# Reshaping a minibinder against a DUF177 protein

We start with a 64-residue minibinder that has no reliably predicted place on its target, a DUF177 domain-containing protein from Hydrogenimonas. Every structure and outcome here is computed, and none has been checked by experiment.

Here is the target: MQILLRKIRETENRFDIKVDEISCSGYFWRSGKHKAEIEGKIQGNISLSCDRCGEQFFEDIEEPFHIEVIDQPLKVTDCLDVIECLDGIVDFDMICKSEIASIQSEYHLCEKCKDIDEFEIEY

And here is the starting binder: QKRKYIAFEIYDKNGEIAMSEIYPREELSKEEQRRILRYMIRKYVIKNGSDEGFKVLIRVVLLV

Predicted structure:
Amino acid sequence: MQILLRKIRETENRFDIKVDEISCSGYFWRSGKHKAEIEGKIQGNISLSCDRCGEQFFEDIEEPFHIEVIDQPLKVTDCLDVIECLDGIVDFDMICKSEIASIQSEYHLCEKCKDIDEFEIEY
Amino acid sequence: QKRKYIAFEIYDKNGEIAMSEIYPREELSKEEQRRILRYMIRKYVIKNGSDEGFKVLIRVVLLV
Repeated sequence: MQILLRKIRETENRFDIKVDEISCSGYFWRSGKHKAEIEGKIQGNISLSCDRCGEQFFEDIEEPFHIEVIDQPLKVTDCLDVIECLDGIVDFDMICKSEIASIQSEYHLCEKCKDIDEFEIEY
Repeated sequence: QKRKYIAFEIYDKNGEIAMSEIYPREELSKEEQRRILRYMIRKYVIKNGSDEGFKVLIRVVLLV
């Protein structure tokens, strides 16, 4: 789902998409001439890899997220939760894919490895 | 003294490193680590216009 940022209404707009059986849903609104807000949730059974043993496993995830989207260059200071869309297009599929990838890239342990603390490697 | 570090790395579709950040572990809360990761993935995905073919590696290392 794609929409021009300048066409986003200031009132409640809903989105509900699926990426590989993972639900990404919520609402969005224009908060300024060049800015929009997205308040969403990632929900589903997500494939993870164990950071100790590498075994693939699945986990039920329900994770909220909030991001701002701007159509002008970001003035880079403390702005980790802002996305630039310089072509003026808000791409919800790409945004949701990036949020899922973020969850998958966090530290996870499978059931077999849960009781083991973080592994230390000496160099 | 040995110190724990966290390395955040993104490899492109060719297996070459595209982005790399390393931080002392004690300076980052779990929430800060998540925000750094999200920032790196968003930056990479938006810059390349694709979420396919990249890999992310997070590892804890000990450095002298």

Each mutant is built on the best design so far, the current lead, and compared with it. All swaps are in the binder.

## Y23R/I41V

Y23R/I41V yields a binder predicted to grip the target far more firmly than the starting design. A definite pose emerges, with Val41, on the binder's first helix, against the target's Ala101 and Ser102. Arg23, on the binder's second strand, finds no consistent partner. The smaller valine may let the helix settle, though we cannot separate the swaps. Both carry forward.

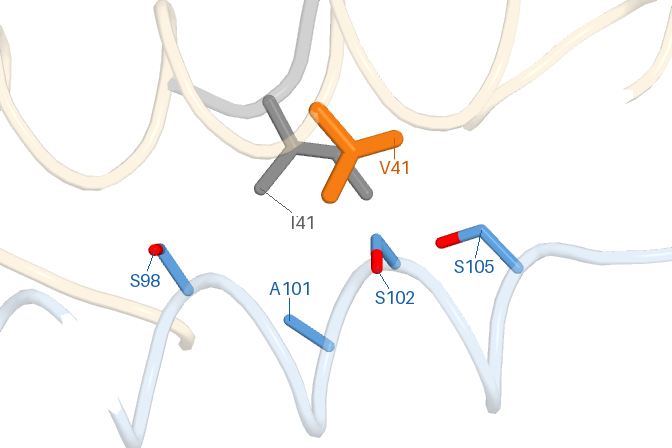
I41V, old side chain in gray and new in orange, with target residues Ala101 and Ser102 in blue. Each close-up shows one of several predicted models, with close polar atoms joined by dashes; the description keeps to bonds found in a majority of the models.

## Y39W/V41I

Given Y39W/V41I, we would expect greatly diminished binding. Both helix positions keep their target partners, Leu80 for position 39 and Ala101 and Ser102 for 41. But the binder's Arg38 loses contacts with target Glu63, Ser102 and Glu106. Perhaps added bulk at either position displaces the helix. We keep the current lead.

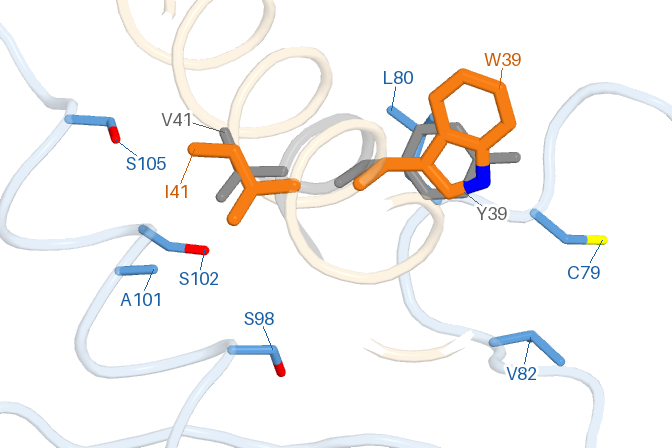
Y39W/V41I with target residues Leu80, Ala101 and Ser102.

## E32K

With mutant E32K, predicted binding is enhanced. The binder's Glu32, on the first helix, has no lasting contact, and lysine only grazes target Leu80. That explains little, although trading negative charge for positive plausibly suits this acidic surface. Lys32 joins the current lead.

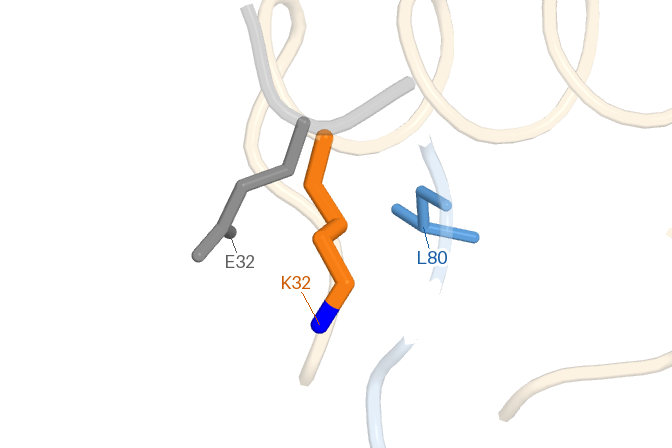
E32K with the target's Leu80.

## R34Q/D51L

The complex bearing R34Q/D51L is predicted to be much looser, so neither swap stays. On the binder's helix, Arg34 forms a salt bridge with target Glu106, which glutamine reduces to a hydrogen bond. The loop swap removes a negative charge near target Asp20, leaving leucine to brush Ala101 and Ser105. The lost bridge may outweigh that relief.

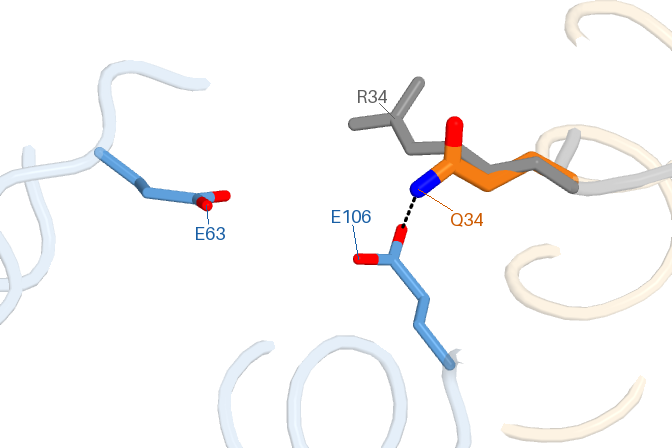
R34Q with target residues Glu63 and Glu106.

## R34F/R42Q

R34F/R42Q yields a binder expected to hold on far less firmly, and we drop it. The original arginines reach target acids, Glu106 from position 34 and Asp81 and Glu99 from 42. With both neutralized, the binder cannot be placed reliably, suggesting that charge pairing helps locate the helix.

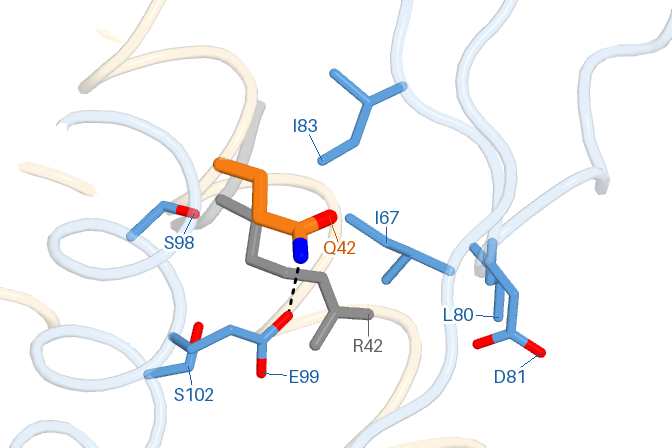
R42Q with target residues Asp81, Ser98 and Glu99.

## R34E/G49A

Given R34E/G49A, expected binding falls sharply. Position 34 now presents a negative charge to its former partner, target Glu106, and presumably repels it. In the binder's loop, Ala49 improves on glycine's faint contact with target Met94 and adds a backbone hydrogen bond to Lys97, without rescuing the pair.

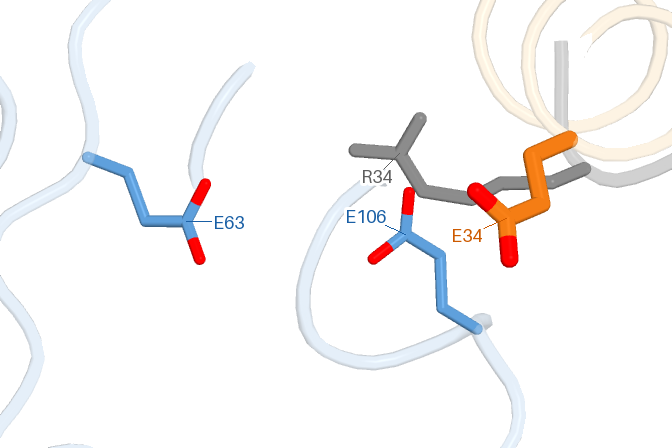
R34E with the target's Glu63 and Glu106.

## R42H

With mutant R42H, predicted binding is greatly diminished. Histidine hydrogen bonds to target Ser98 and Glu99, but arginine's salt bridges to Asp81 and Glu99 vanish, as does its bond to the Leu80 backbone. This swap isolates position 42, where a shorter, mostly neutral side chain seems inadequate.

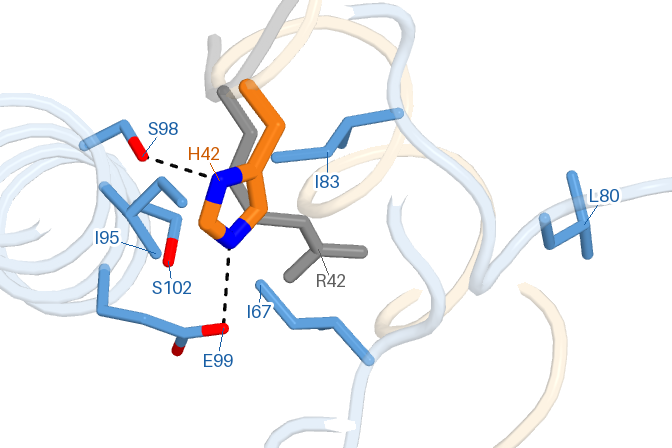
R42H with target residues Ile83, Ser98 and Glu99.

## V41Y/F54S

The modelled complex bearing V41Y/F54S is likely much looser, and its pose becomes uncertain. Tyrosine may be too large for valine's place against target Ala101 and Ser102. However, the binder also loses Phe54, a loop residue that skims the target and might support the binder's own fold. Neither swap is kept.

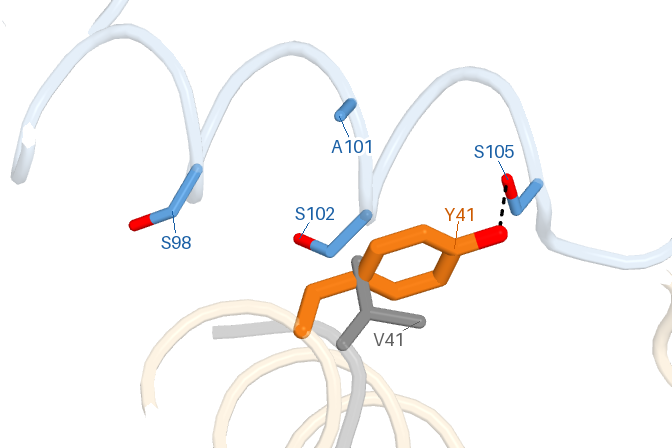
V41Y with the target's Ala101 and Ser102.

## R35K/V45A

R35K/V45A yields a binder with a far weaker predicted grip. On its helix, Lys35 keeps the charge but misses arginine's salt bridge to target Asp81, and scarcely reaches Leu80. The binder's Ala45 still meets target Ser98, with less surface to offer than valine. Either swap could be responsible.

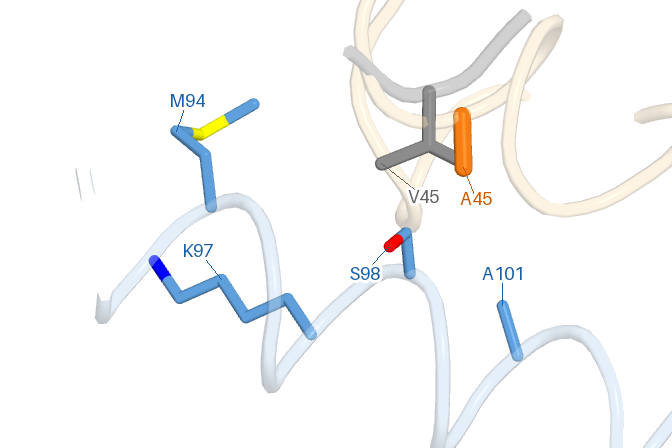
V45A with target residues Lys97 and Ser98.

## L37M/D51G

Given L37M/D51G, we would expect essentially unaltered binding. On the helix, methionine preserves leucine's contact with target Ser105 and extends to Glu106. Glycine removes the loop's charge near target Asp20. With no clear net benefit, the current lead stands.

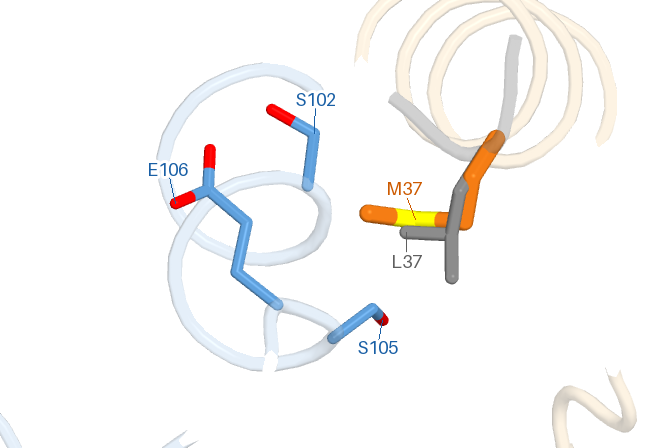
L37M with target residues Ser105 and Glu106.

## L37T

With mutant L37T, computed binding is much diminished. Leucine rests against target Ser105, whereas threonine makes no dependable contact. Threonine is shorter, more polar and less comfortable in a helix, so both reach and helix stability may suffer.

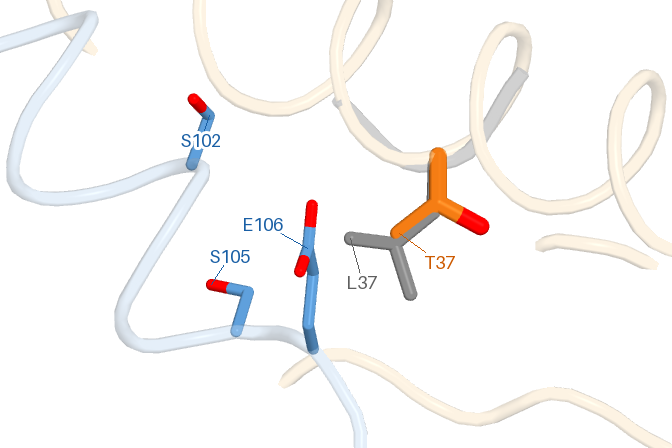
L37T with the target's Ser102, Ser105 and Glu106.

## R42N

The complex bearing R42N is predicted to be far looser. Asparagine touches target Ile83 and hydrogen bonds to Ser98, but cannot replace the salt bridges to Asp81 and Glu99. The binder shifts, and its Arg38 lets go of target Glu63 and Ser102. The two arginines appear to work together.

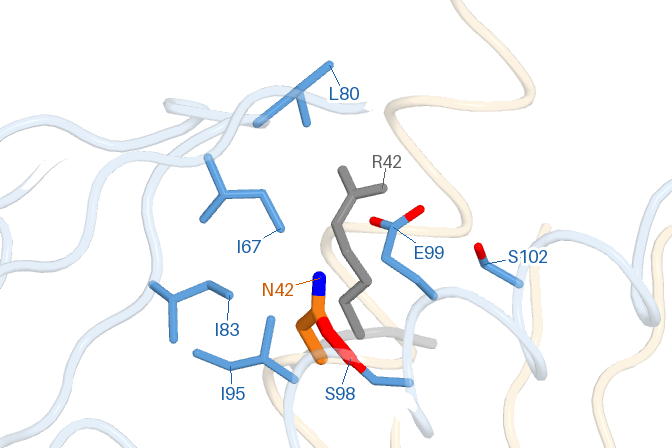
R42N with target residues Ile83, Ser98 and Glu99.

## R34Q/L37F

R34Q/L37F yields a binder modelled as gripping much less firmly. Phenylalanine lies against target Ser105 and Glu106, as the tolerated methionine does, while glutamine again gives up the Glu106 salt bridge. The binder's Arg38 also loses bonds to target Glu99 and Ser102. The missing charge is a suspect, but so is the ring's bulk.

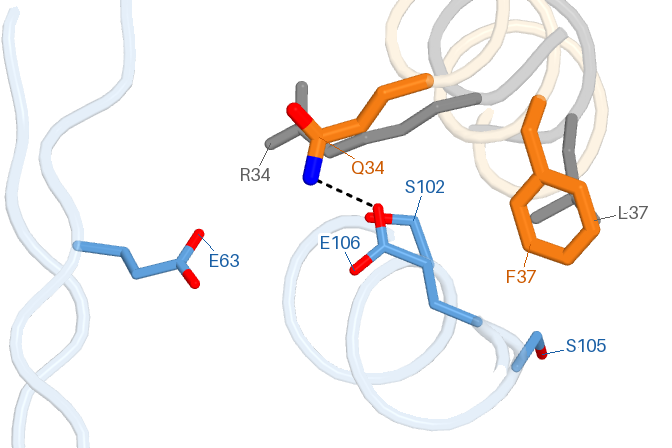
R34Q/L37F with target residues Glu63, Ser105 and Glu106.

## I36L

Given I36L, expected binding is about the same. Either side chain only grazes target Leu80 from the binder's helix, so exchanging these similar hydrophobic shapes seems to matter little. The current lead keeps Ile36.

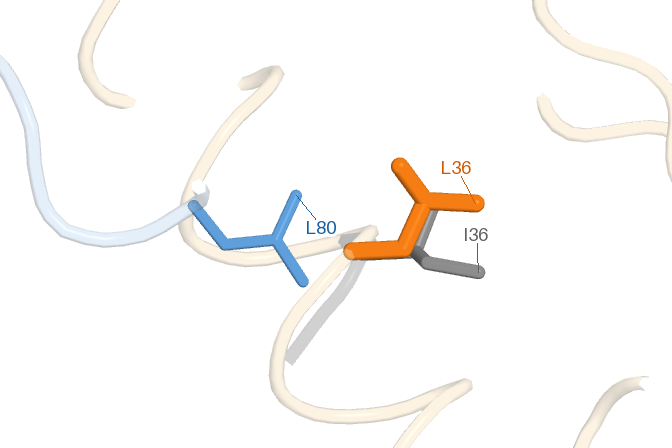
I36L with the target's Leu80.

## R42M

With mutant R42M, predicted binding drops steeply. Methionine is long enough to lie against target Ile67, Ile83, Ser98 and Glu99, yet it forms none of arginine's salt bridges. Taken with histidine and asparagine, it suggests that this position needs positive charge as well as reach.

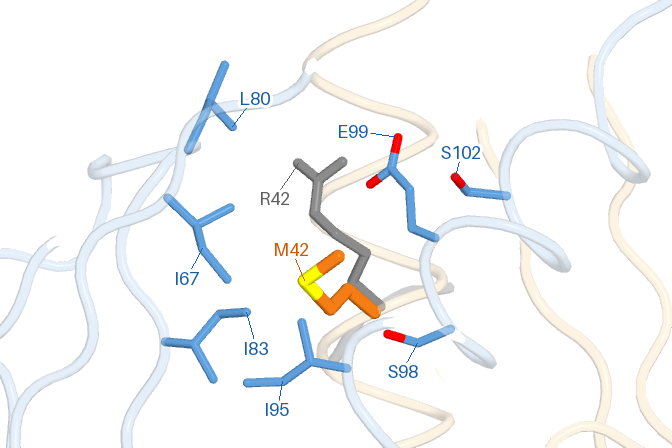
R42M with target residues Ile67, Ile83 and Glu99.

## I46K

The complex bearing I46K is expected to be much looser. The binder's Ile46, late in the helix, nestles among target Ile83, Met94, Ile95 and Ser98. Lysine abandons most of that patch, merely brushing Ile83, Glu84 and Cys85, probably because burying its charge is costly. Isoleucine stays.

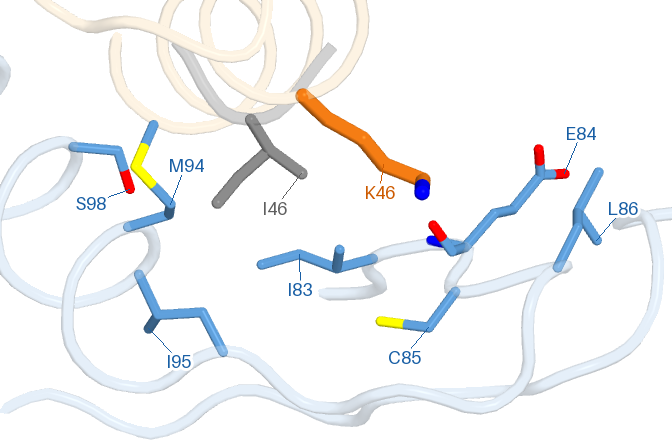
I46K with target residues Ile83, Met94 and Ile95.

## R38V/R42Y

R38V/R42Y yields a binder predicted to grip far less firmly. In the current lead, the binder's Arg38 forms salt bridges with target Glu63, Glu99 and Glu106, while its Arg42, one helical turn along, pairs with target Asp81 and Glu99. Valine and tyrosine supply no charge, and no dependable pose remains. This fits an anchoring role for the arginines, but we cannot isolate Arg38's share. We keep neither swap.

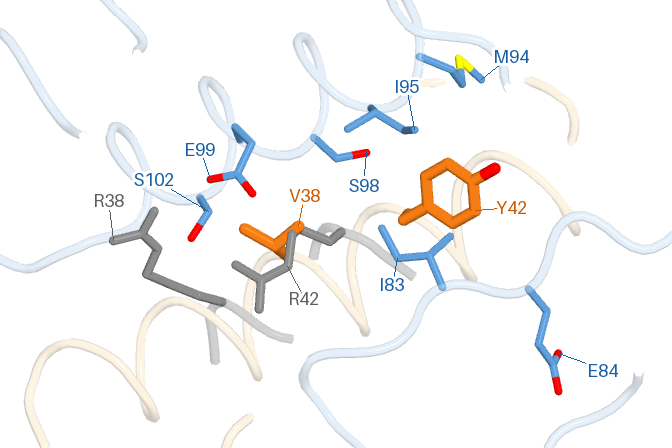
R38V/R42Y with target residues Ile83, Ser98, Glu99 and Ser102.

## Y39T

Given Y39T, we would expect improved binding. On the binder's helix, threonine retains tyrosine's contact with target Leu80 and adds a hydrogen bond to the Asp81 backbone. That may outweigh two losses: binder Leu37 leaves target Ser105, and binder Arg42 releases the target's Leu80 backbone. We keep Thr39.

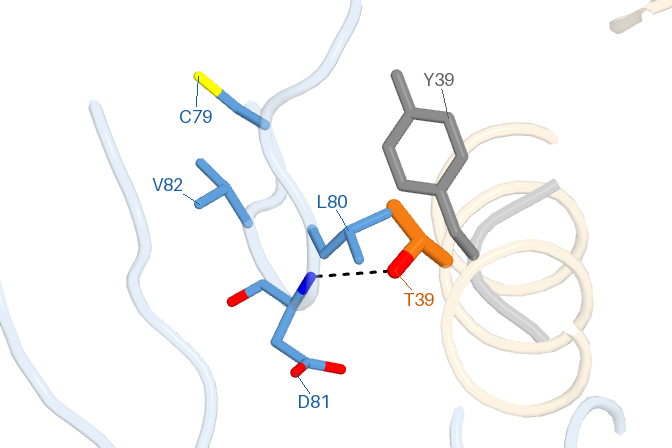
Y39T with target residues Leu80 and Asp81.

## Y23R/E32K/Y39T/I41V together

Our best design overall carries Y23R/E32K/Y39T/I41V. It is predicted to bind far better than the starting design, with a confidently modelled interface. The binder's first helix provides most of the contacts, and its Arg23 now forms a salt bridge with target Asp78.

Here is the final binder: QKRKYIAFEIYDKNGEIAMSEIRPREELSKEKQRRILRTMVRKYVIKNGSDEGFKVLIRVVLLV

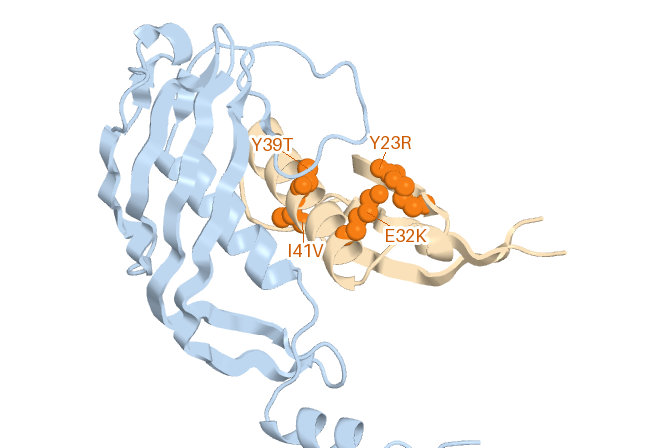
The final complex, with the target in pale blue, the binder in pale orange and the Y23R/E32K/Y39T/I41V side chains as orange spheres.

## What this target wants from a binder

The predictions favor a positively charged helix facing the target's Glu63, Asp81, Glu99 and Glu106, with arginines at binder positions 34, 35, 38 and 42. The evidence is clearest for Arg42, since the others are only ever swapped alongside another residue.

Around those charges, they favor hydrophobic side chains of moderate size: isoleucine at 46 for the target's Ile83, Met94 and Ile95 patch, leucine or perhaps methionine at 37, and valines at 41 and 45 against the target's helix. At 39 they prefer threonine, which can touch target Leu80 while hydrogen bonding to the neighboring backbone.

They argue against neutralizing or reversing the arginines' charge, putting a charge at 46, or placing a short polar residue at 37. Extra bulk at 39 or 41 also looks best avoided, though that advice rests on paired swaps.